# Fitting a helical minibinder to a SigE family sigma factor

This site asks a binder to cover a hydrophobic helical surface while accommodating the polar and charged side chains, many of them acidic, in and around it. The target is a SigE family RNA polymerase sigma factor from Geodermatophilaceae, and the binder has 89 residues. Every structure and effect described here comes from predicting and comparing interfaces by computer, not from measurement.

Target sequence: MRSPCAWSGSWSPPGASRGEGPVPDDDGFTEFVLAHRVALLRTACLLTADRALGEDLVQTTLLKTYARWDRVRRADDPPAYVHRVMISTQLSRRRRLSSGERPVDAVPDRGGADPQAGQAVGEDVRRALARLSPRVRTTIVLRYFADHGEAETARLMGCSVSTVGNHVRTGLAALRTVLTADEQHTGRLR

Starting binder: GDDDDDDDLRRDARDFFEAARLFEQVIRESPNDRRRFFETWRELKRAYKRLLDFDYDGDDDRRLGRRLQREFFRGLRLFIRGYDRLQRQ

Backbone model:
Amino acid sequence: MRSPCAWSGSWSPPGASRGEGPVPDDDGFTEFVLAHRVALLRTACLLTADRALGEDLVQTTLLKTYARWDRVRRADDPPAYVHRVMISTQLSRRRRLSSGERPVDAVPDRGGADPQAGQAVGEDVRRALARLSPRVRTTIVLRYFADHGEAETARLMGCSVSTVGNHVRTGLAALRTVLTADEQHTGRLR
Amino acid sequence: GDDDDDDDLRRDARDFFEAARLFEQVIRESPNDRRRFFETWRELKRAYKRLLDFDYDGDDDRRLGRRLQREFFRGLRLFIRGYDRLQRQ
């Protein structure tokens, strides 16, 4: 199964194609949202390790994107631009929340849970990601779920490639510990 | 004059809040009406875009700006969830 990161798939900026049918939305934002919403939500849910927080992150990202849509749609790679906005938004929110207590408890995952909570990954993987520090989790998500190389991951996170390597080792070690504990409990991990 | 800018902002904000109400109403009362879903969404989006051109410099204007952002944030959520519901048909 290929990576769900098909951001360069069928996306076309408004007016990029010849012989289009009825004129699309006047600025192309709706078409962009429809083309990329699944990938953005998947990444956001992985980055936050929570469906509701992931939805909030997507919506915040799209709000910021629309406020500067004229610049975004003219960028060399609009989907990549928007993912950068998402990552920056998430890292800024984590920094601010860590300086003060989070008003929302991260534990209550009930009632409002979307039936599609296991969208891209199983519950065990999501729970394992939730136990990682935000920077380690973000590194794992970018490297292995979003298929970014080490250099691009470092650029997106604003850190060195060496730091990315350290975060990867930390993250994989922690995930292996969680997966091994589950395997011993069930006796069935293949 | 200068009062014309305040009147335009108030009018455009009213239009935006009305568009948001209508979009929410369509989702709630006509959840399978694909045409009205996209029509009311586009009206909401366009109404918000007009509000992006104003300056929000005073305290009252900044409060209004934050309220507009929260409402459009909610509209985006409703749009994405509504579209996903329509896709299941």

The binder's second helix lies against target Phe29, Thr30, Tyr66 and an acidic loop spanning Asp25 to Asp27. Its third helix runs from target Leu63 and Gln59 across to Leu34 and Arg37. Each mutant is built on and compared with the baseline, the best design up to that point. Substituted residues always belong to the binder.

## Arginine in place of Glu39, glutamate in place of Gln69

Glu39, on the second helix, has no consistent partner, while Gln69, on the third, rests against target Leu63. The modelled interaction gets weaker. Arg39 finds no partner either, and Glu69 still meets Leu63, so the contacts do not explain the loss. A carboxylate may be costly to hold beside a leucine, but neither substitution is tested alone.

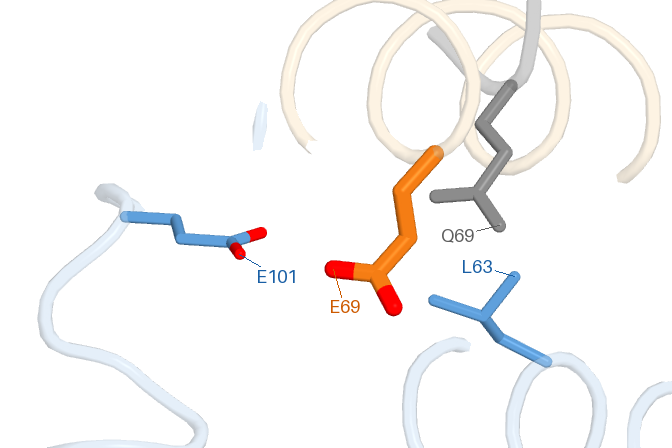
Glutamate in place of Gln69 near target Leu63 and Glu101, with the old side chain gray, the new one orange and target residues blue. In every panel, a dashed line is a polar contact in that particular model; the description keeps to bonds found in a majority of the models.

## Valine in place of Tyr83, leucine in place of Arg88

Late in the third helix, Tyr83 covers target Leu34 and Arg37, whereas Arg88 makes no lasting contact. The pair is computed to be unfavorable, and the mutant cannot be placed reliably on the target. Valine is probably too short to span what the ring covers, though Leu88 may contribute.

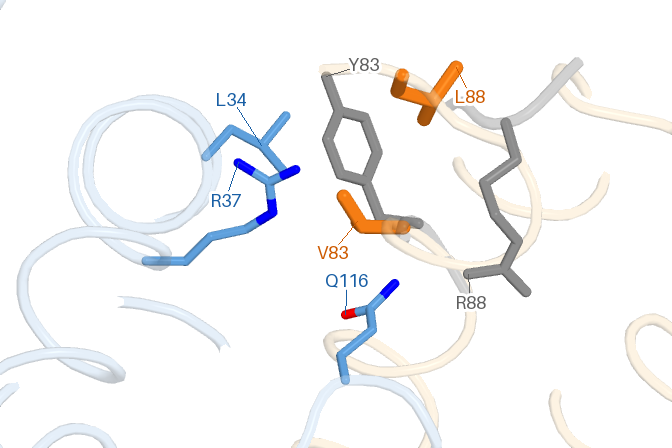
Valine in place of Tyr83 and leucine in place of Arg88, overlaid on the baseline pose with target Leu34, Arg37 and Gln116.

## Leucine in place of Gln69, tryptophan in place of Phe72

Gln69 touches target Leu63, and Phe72, one turn along, lies against target Tyr66. Here the modelled interaction gets much weaker, and no dependable arrangement emerges. The larger indole may crowd Tyr66, but its effect cannot be separated from the leucine's.

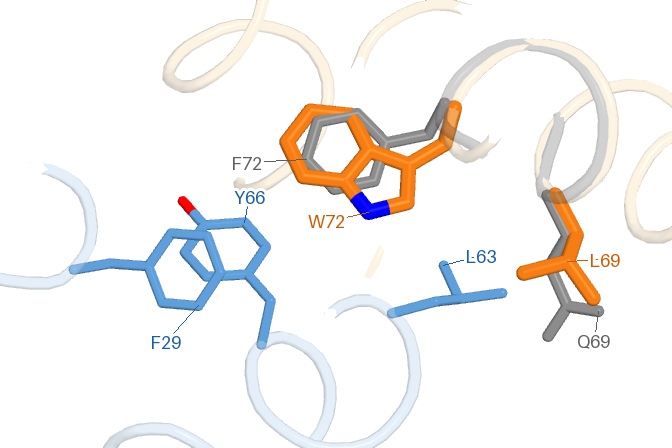
Leucine in place of Gln69 and tryptophan in place of Phe72, overlaid on the baseline pose with target Phe29, Leu63 and Tyr66.

## Phenylalanine in place of Tyr48

Tyr48 reaches from the second helix to target Leu63 and Tyr66. Removing its hydroxyl is computed to be unfavorable and leaves the binder's position uncertain. No hydrogen bond to the target accounts for this, although the hydroxyl might suit a partly solvated edge.

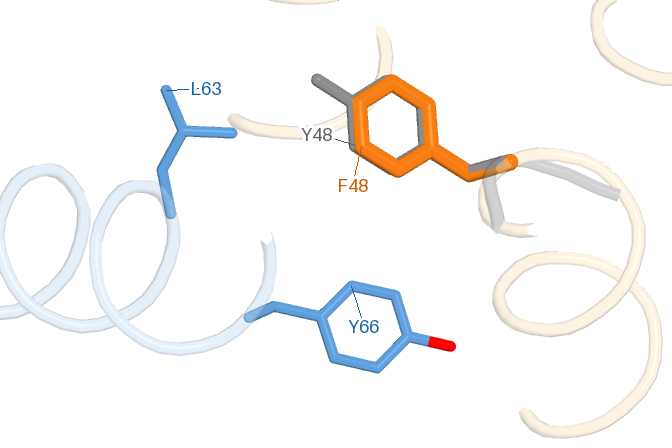
Phenylalanine in place of Tyr48, overlaid on the baseline pose with target Leu63 and Tyr66.

## Phenylalanine in place of Tyr48, lysine in place of Arg77

The same ring substitution now accompanies one at Arg77, which leans on target Gln59 from the third helix. The modelled interaction is weaker than the baseline's, again with no trustworthy geometry. Lysine keeps the positive charge but apparently does not make up for the missing hydroxyl.

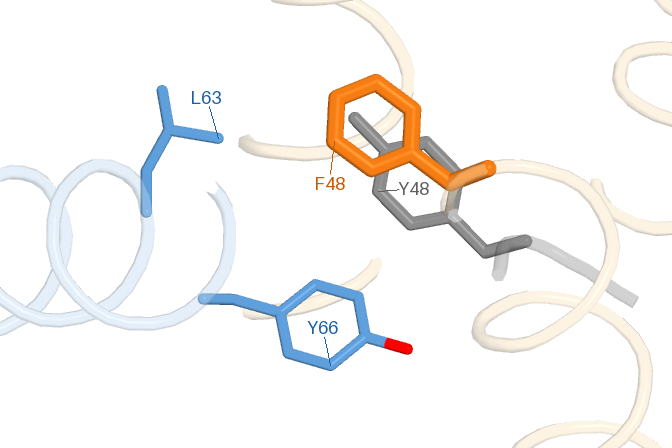
Phenylalanine in place of Tyr48, beside target Leu63 and Tyr66.

## Arginine in place of Phe73, glutamine in place of Asp84

On the third helix, Phe73 lies across target Gln59 and Thr60, and Asp84 forms a salt bridge with target Arg37. The modelled interaction gets much stronger, and both substitutions enter the baseline.

Arg73 keeps both of the ring's partners, while Gln84 gives up the salt bridge and only grazes Arg37. Arginine plausibly suits this polar patch because its long stem can pack while its charged tip remains hydrated, with acidic target Asp56 nearby. This mutant alone cannot apportion the gain.

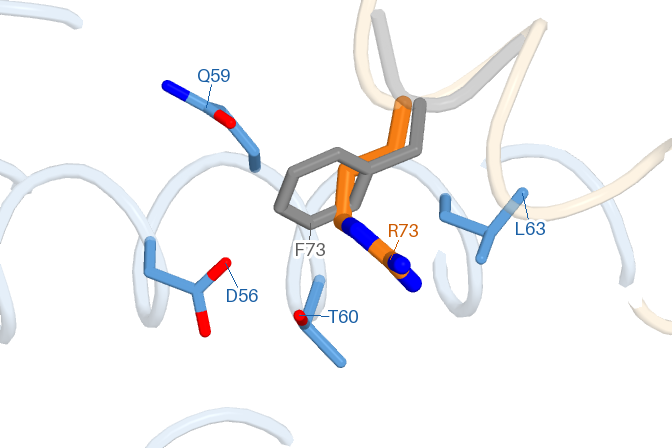
Arginine in place of Phe73, with target Asp56, Gln59, Thr60 and Leu63.

## Glutamine in place of Arg73, serine in place of Leu76

Arg73 contacts target Gln59 and Thr60, and Leu76, a turn away, nestles among target Phe29, Leu62 and Leu63. The combination is computed to be strongly unfavorable, with no reliable placement. A small polar serine probably leaves the hydrophobic patch poorly covered, and losing arginine's reach and charge may add to the cost.

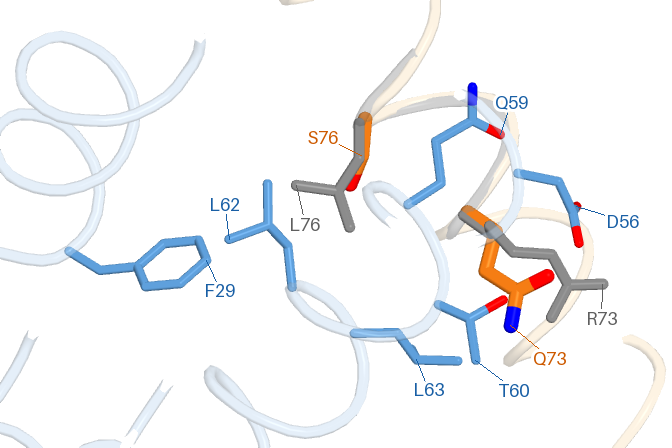
Glutamine in place of Arg73 and serine in place of Leu76, overlaid on the baseline pose with target Phe29, Gln59, Thr60, Leu62 and Leu63.

## Glutamate in place of both Arg46 and Gly65

In the baseline, Arg46 on the second helix just brushes target Tyr66, and Gly65 on the third has no regular partner. The modelled interaction is essentially unchanged, so neither substitution is kept. The binder adopts a different pose, however, with Glu46 near the like-charged target Asp147 and Glu65 unengaged. The tie therefore says little about how the earlier pose tolerates these charges.

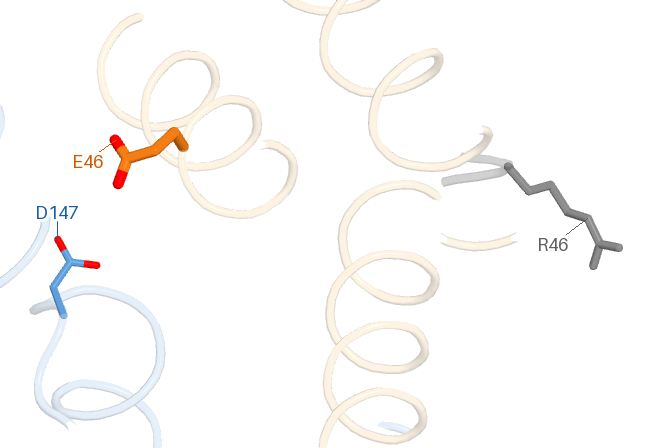
Glutamate in place of Arg46 near target Asp147, with the baseline binder overlaid on the new pose.

## Phenylalanine in place of Lys45

Lys45, on the second helix, forms a salt bridge with target Asp26, lies along target Phe29 and Tyr66, and makes a backbone hydrogen bond with the latter. With the ring there, the modelled interaction becomes far weaker and the docking uncertain. Phenylalanine offers nonpolar surface, but it probably cannot stand in for a side chain that both packs and answers the acidic loop.

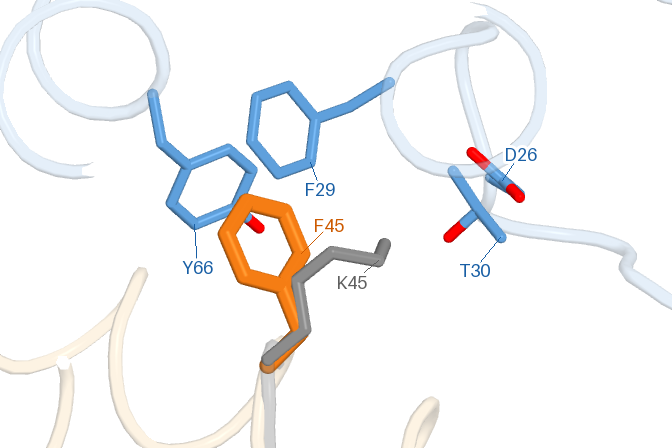
Phenylalanine in place of Lys45, overlaid on the baseline pose with target Asp26, Phe29, Thr30 and Tyr66.

## Isoleucine in place of Leu76

Leu76 meets target Phe29, Leu62 and Leu63, and its isomer branches closer to the backbone. The substitution is computed to be favorable and is carried forward.

Ile76 retains Leu62 and Leu63 but leaves Phe29. Elsewhere, binder Phe38 gains contact with target Thr30 and binder Gln87 hydrogen-bonds to target Arg37, while binder Ile80 loses target Val33. The benefit may come from how the two helices settle around the new shape.

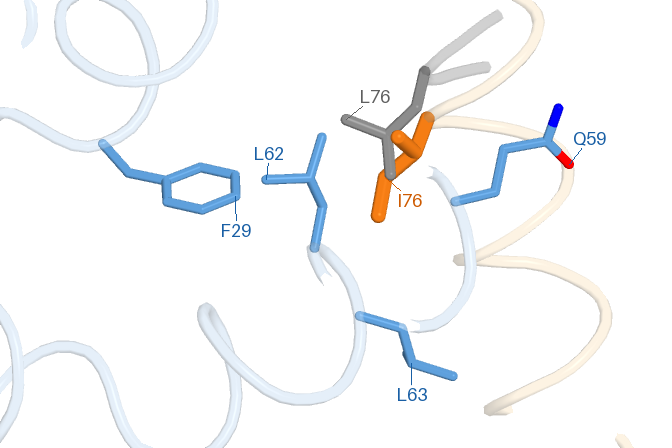
Isoleucine in place of Leu76, with target Phe29, Gln59, Leu62 and Leu63.

## Tyrosine in place of Arg73, valine in place of Ile76

Arg73 now hydrogen-bonds to target Thr60 as well as resting on it and Gln59, while Ile76 touches target Leu62 and Leu63. Together the substitutions are computed to be strongly unfavorable.

Tyr73 keeps arginine's contacts and adds Leu63, which Val76 no longer reaches. Binder Arg77 gains a salt bridge to target Asp109, but binder Lys45, Lys49 and Tyr83 lose their packing against target Phe29, Tyr66 and Arg37, respectively. The lost charge, the smaller hydrophobe or both could be responsible.

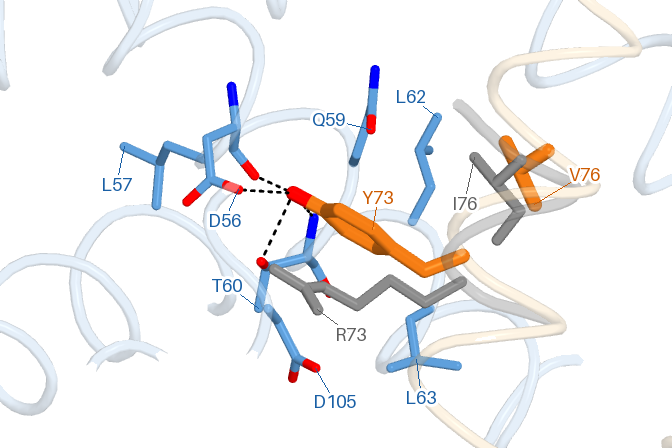
Tyrosine in place of Arg73 and valine in place of Ile76, with target Asp56, Gln59, Thr60, Leu62 and Leu63.

## Leucine in place of Asp61, aspartate in place of Gln84

Asp61, early in the third helix, has no persistent contact, and Gln84 only skims target Ala113. The modelled interaction holds about level, and the baseline stays. Leu61 is unengaged, while Asp84 restores the salt bridge to target Arg37. Binder Ile80 regains target Val33, but binder Gln87 and Phe38 lose their links to target Arg37 and Thr30, respectively. These exchanges may cancel, which suggests that position 84 contributes little to the earlier gain.

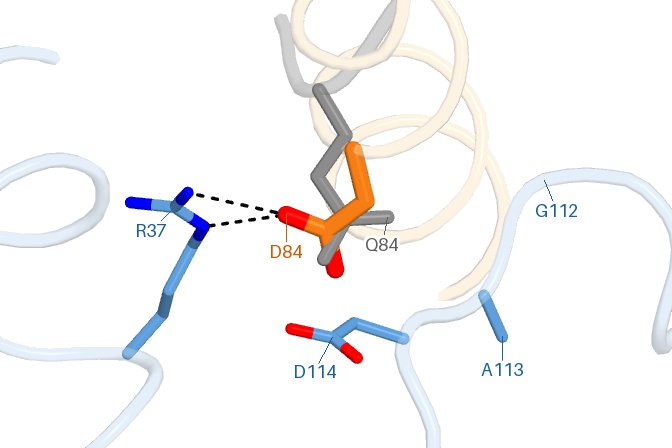
Aspartate in place of Gln84, with target Arg37, Gly112, Ala113 and Asp114.

## Phenylalanine in place of Trp41, arginine in place of Gln69

Trp41, on the second helix, touches target Phe29 and hydrogen-bonds to target Thr30, while Gln69 meets target Leu63. The pair is computed to be roughly neutral and is not adopted. Phe41 makes only glancing contact with Thr30, and Arg69 stays against Leu63. Either the indole's contacts are dispensable or arginine offsets their loss.

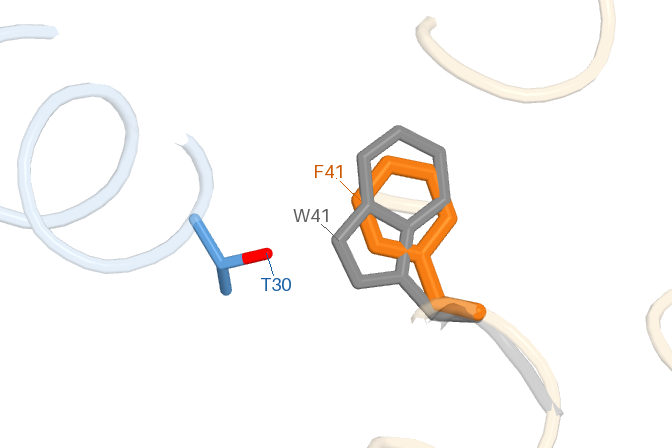
Phenylalanine in place of Trp41 near target Thr30, with the baseline binder overlaid on the new pose.

## Serine in place of Arg73

This mutant changes only Arg73, which spans target Gln59 and Thr60 and hydrogen-bonds to the latter. The modelled interaction gets much weaker. Ser73 hardly reaches target Gln59 and Leu63. Binder Phe38 also loses target Thr30 and Leu34, although binder Arg42 and Ile80 pick up target Asp25 and Val33. Since designs with large rings at position 73 also fare worse, arginine's value probably lies in combining length with charge.

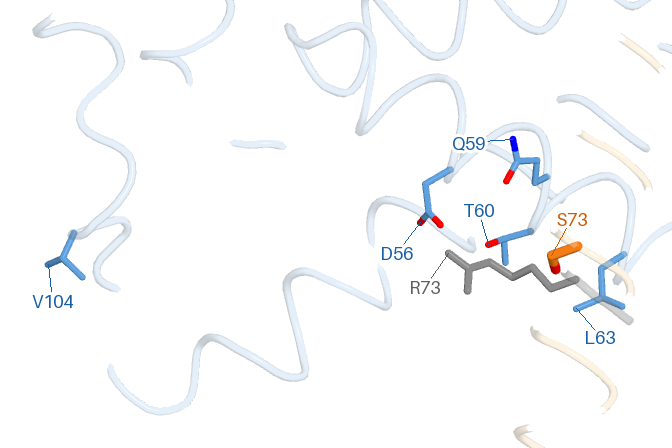
Serine in place of Arg73, with target Asp56, Gln59, Thr60 and Leu63.

## Tryptophan in place of Leu52

Leu52, late in the second helix, sits against target Ala67. Enlarging it is computed to be strongly unfavorable. Trp52 contacts target Tyr66 instead and the binder shifts, separating its Phe38 from target Thr30 and Leu34 and its Lys45 from target Phe29. The indole likely acts as a wedge, disturbing contacts several turns away.

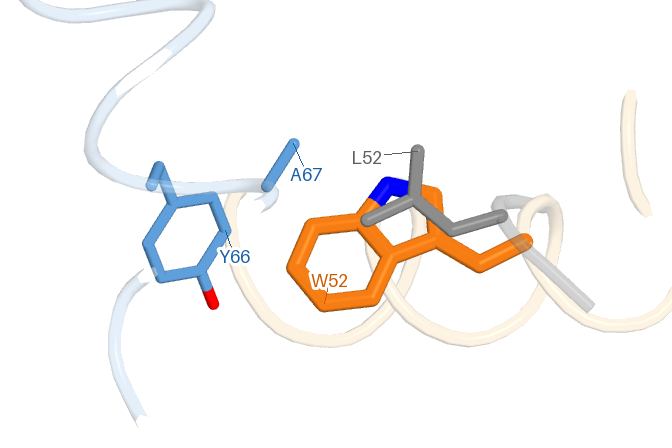
Tryptophan in place of Leu52 near target Tyr66 and Ala67, with the baseline binder overlaid on the new pose.

## The resulting design and what the target wants

The best design carries arginine in place of Phe73, isoleucine in place of Leu76 and glutamine in place of Asp84. Its interface is confidently predicted, and its modelled interaction is much stronger than the starting binder's.

Final binder: GDDDDDDDLRRDARDFFEAARLFEQVIRESPNDRRRFFETWRELKRAYKRLLDFDYDGDDDRRLGRRLQREFRRGIRLFIRGYQRLQRQ

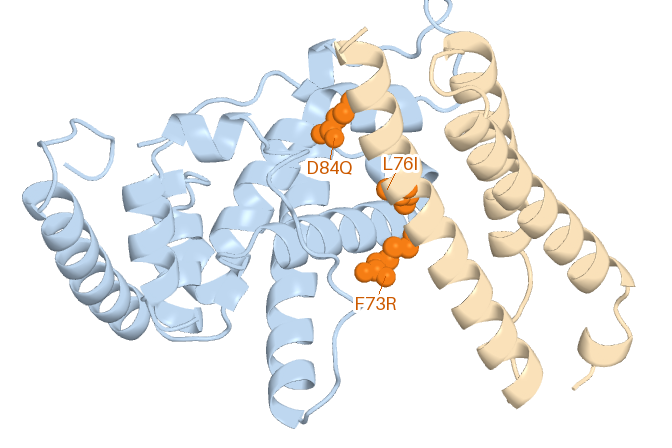
The final complex, with the target pale blue, the binder pale orange and side chains that differ from the start as orange spheres.

The predictions favor long, positively charged side chains where the site turns polar: binder Lys45 reaching past target Phe29 and Tyr66 to the acidic loop, and binder Arg73 over target Gln59 and Thr60. On hydrophobic surfaces they favor a close fit, with binder Ile76 against target Leu62 and Leu63 and binder Leu52 against target Ala67.

They also favor keeping binder Tyr48 and, on the evidence of paired substitutions only, Phe72 and Tyr83. Binder Phe38 and Phe79 cover target Thr30 and Leu34 but remain untested. Target Arg37 appears equally well served by binder Asp84 or Gln87.

In the binder, the predictions argue against phenylalanine at 45 or 48, tryptophan at 52 and serine at 73. Less directly, they discourage shrinking 76 or 83, enlarging 72 and placing an acid at 69.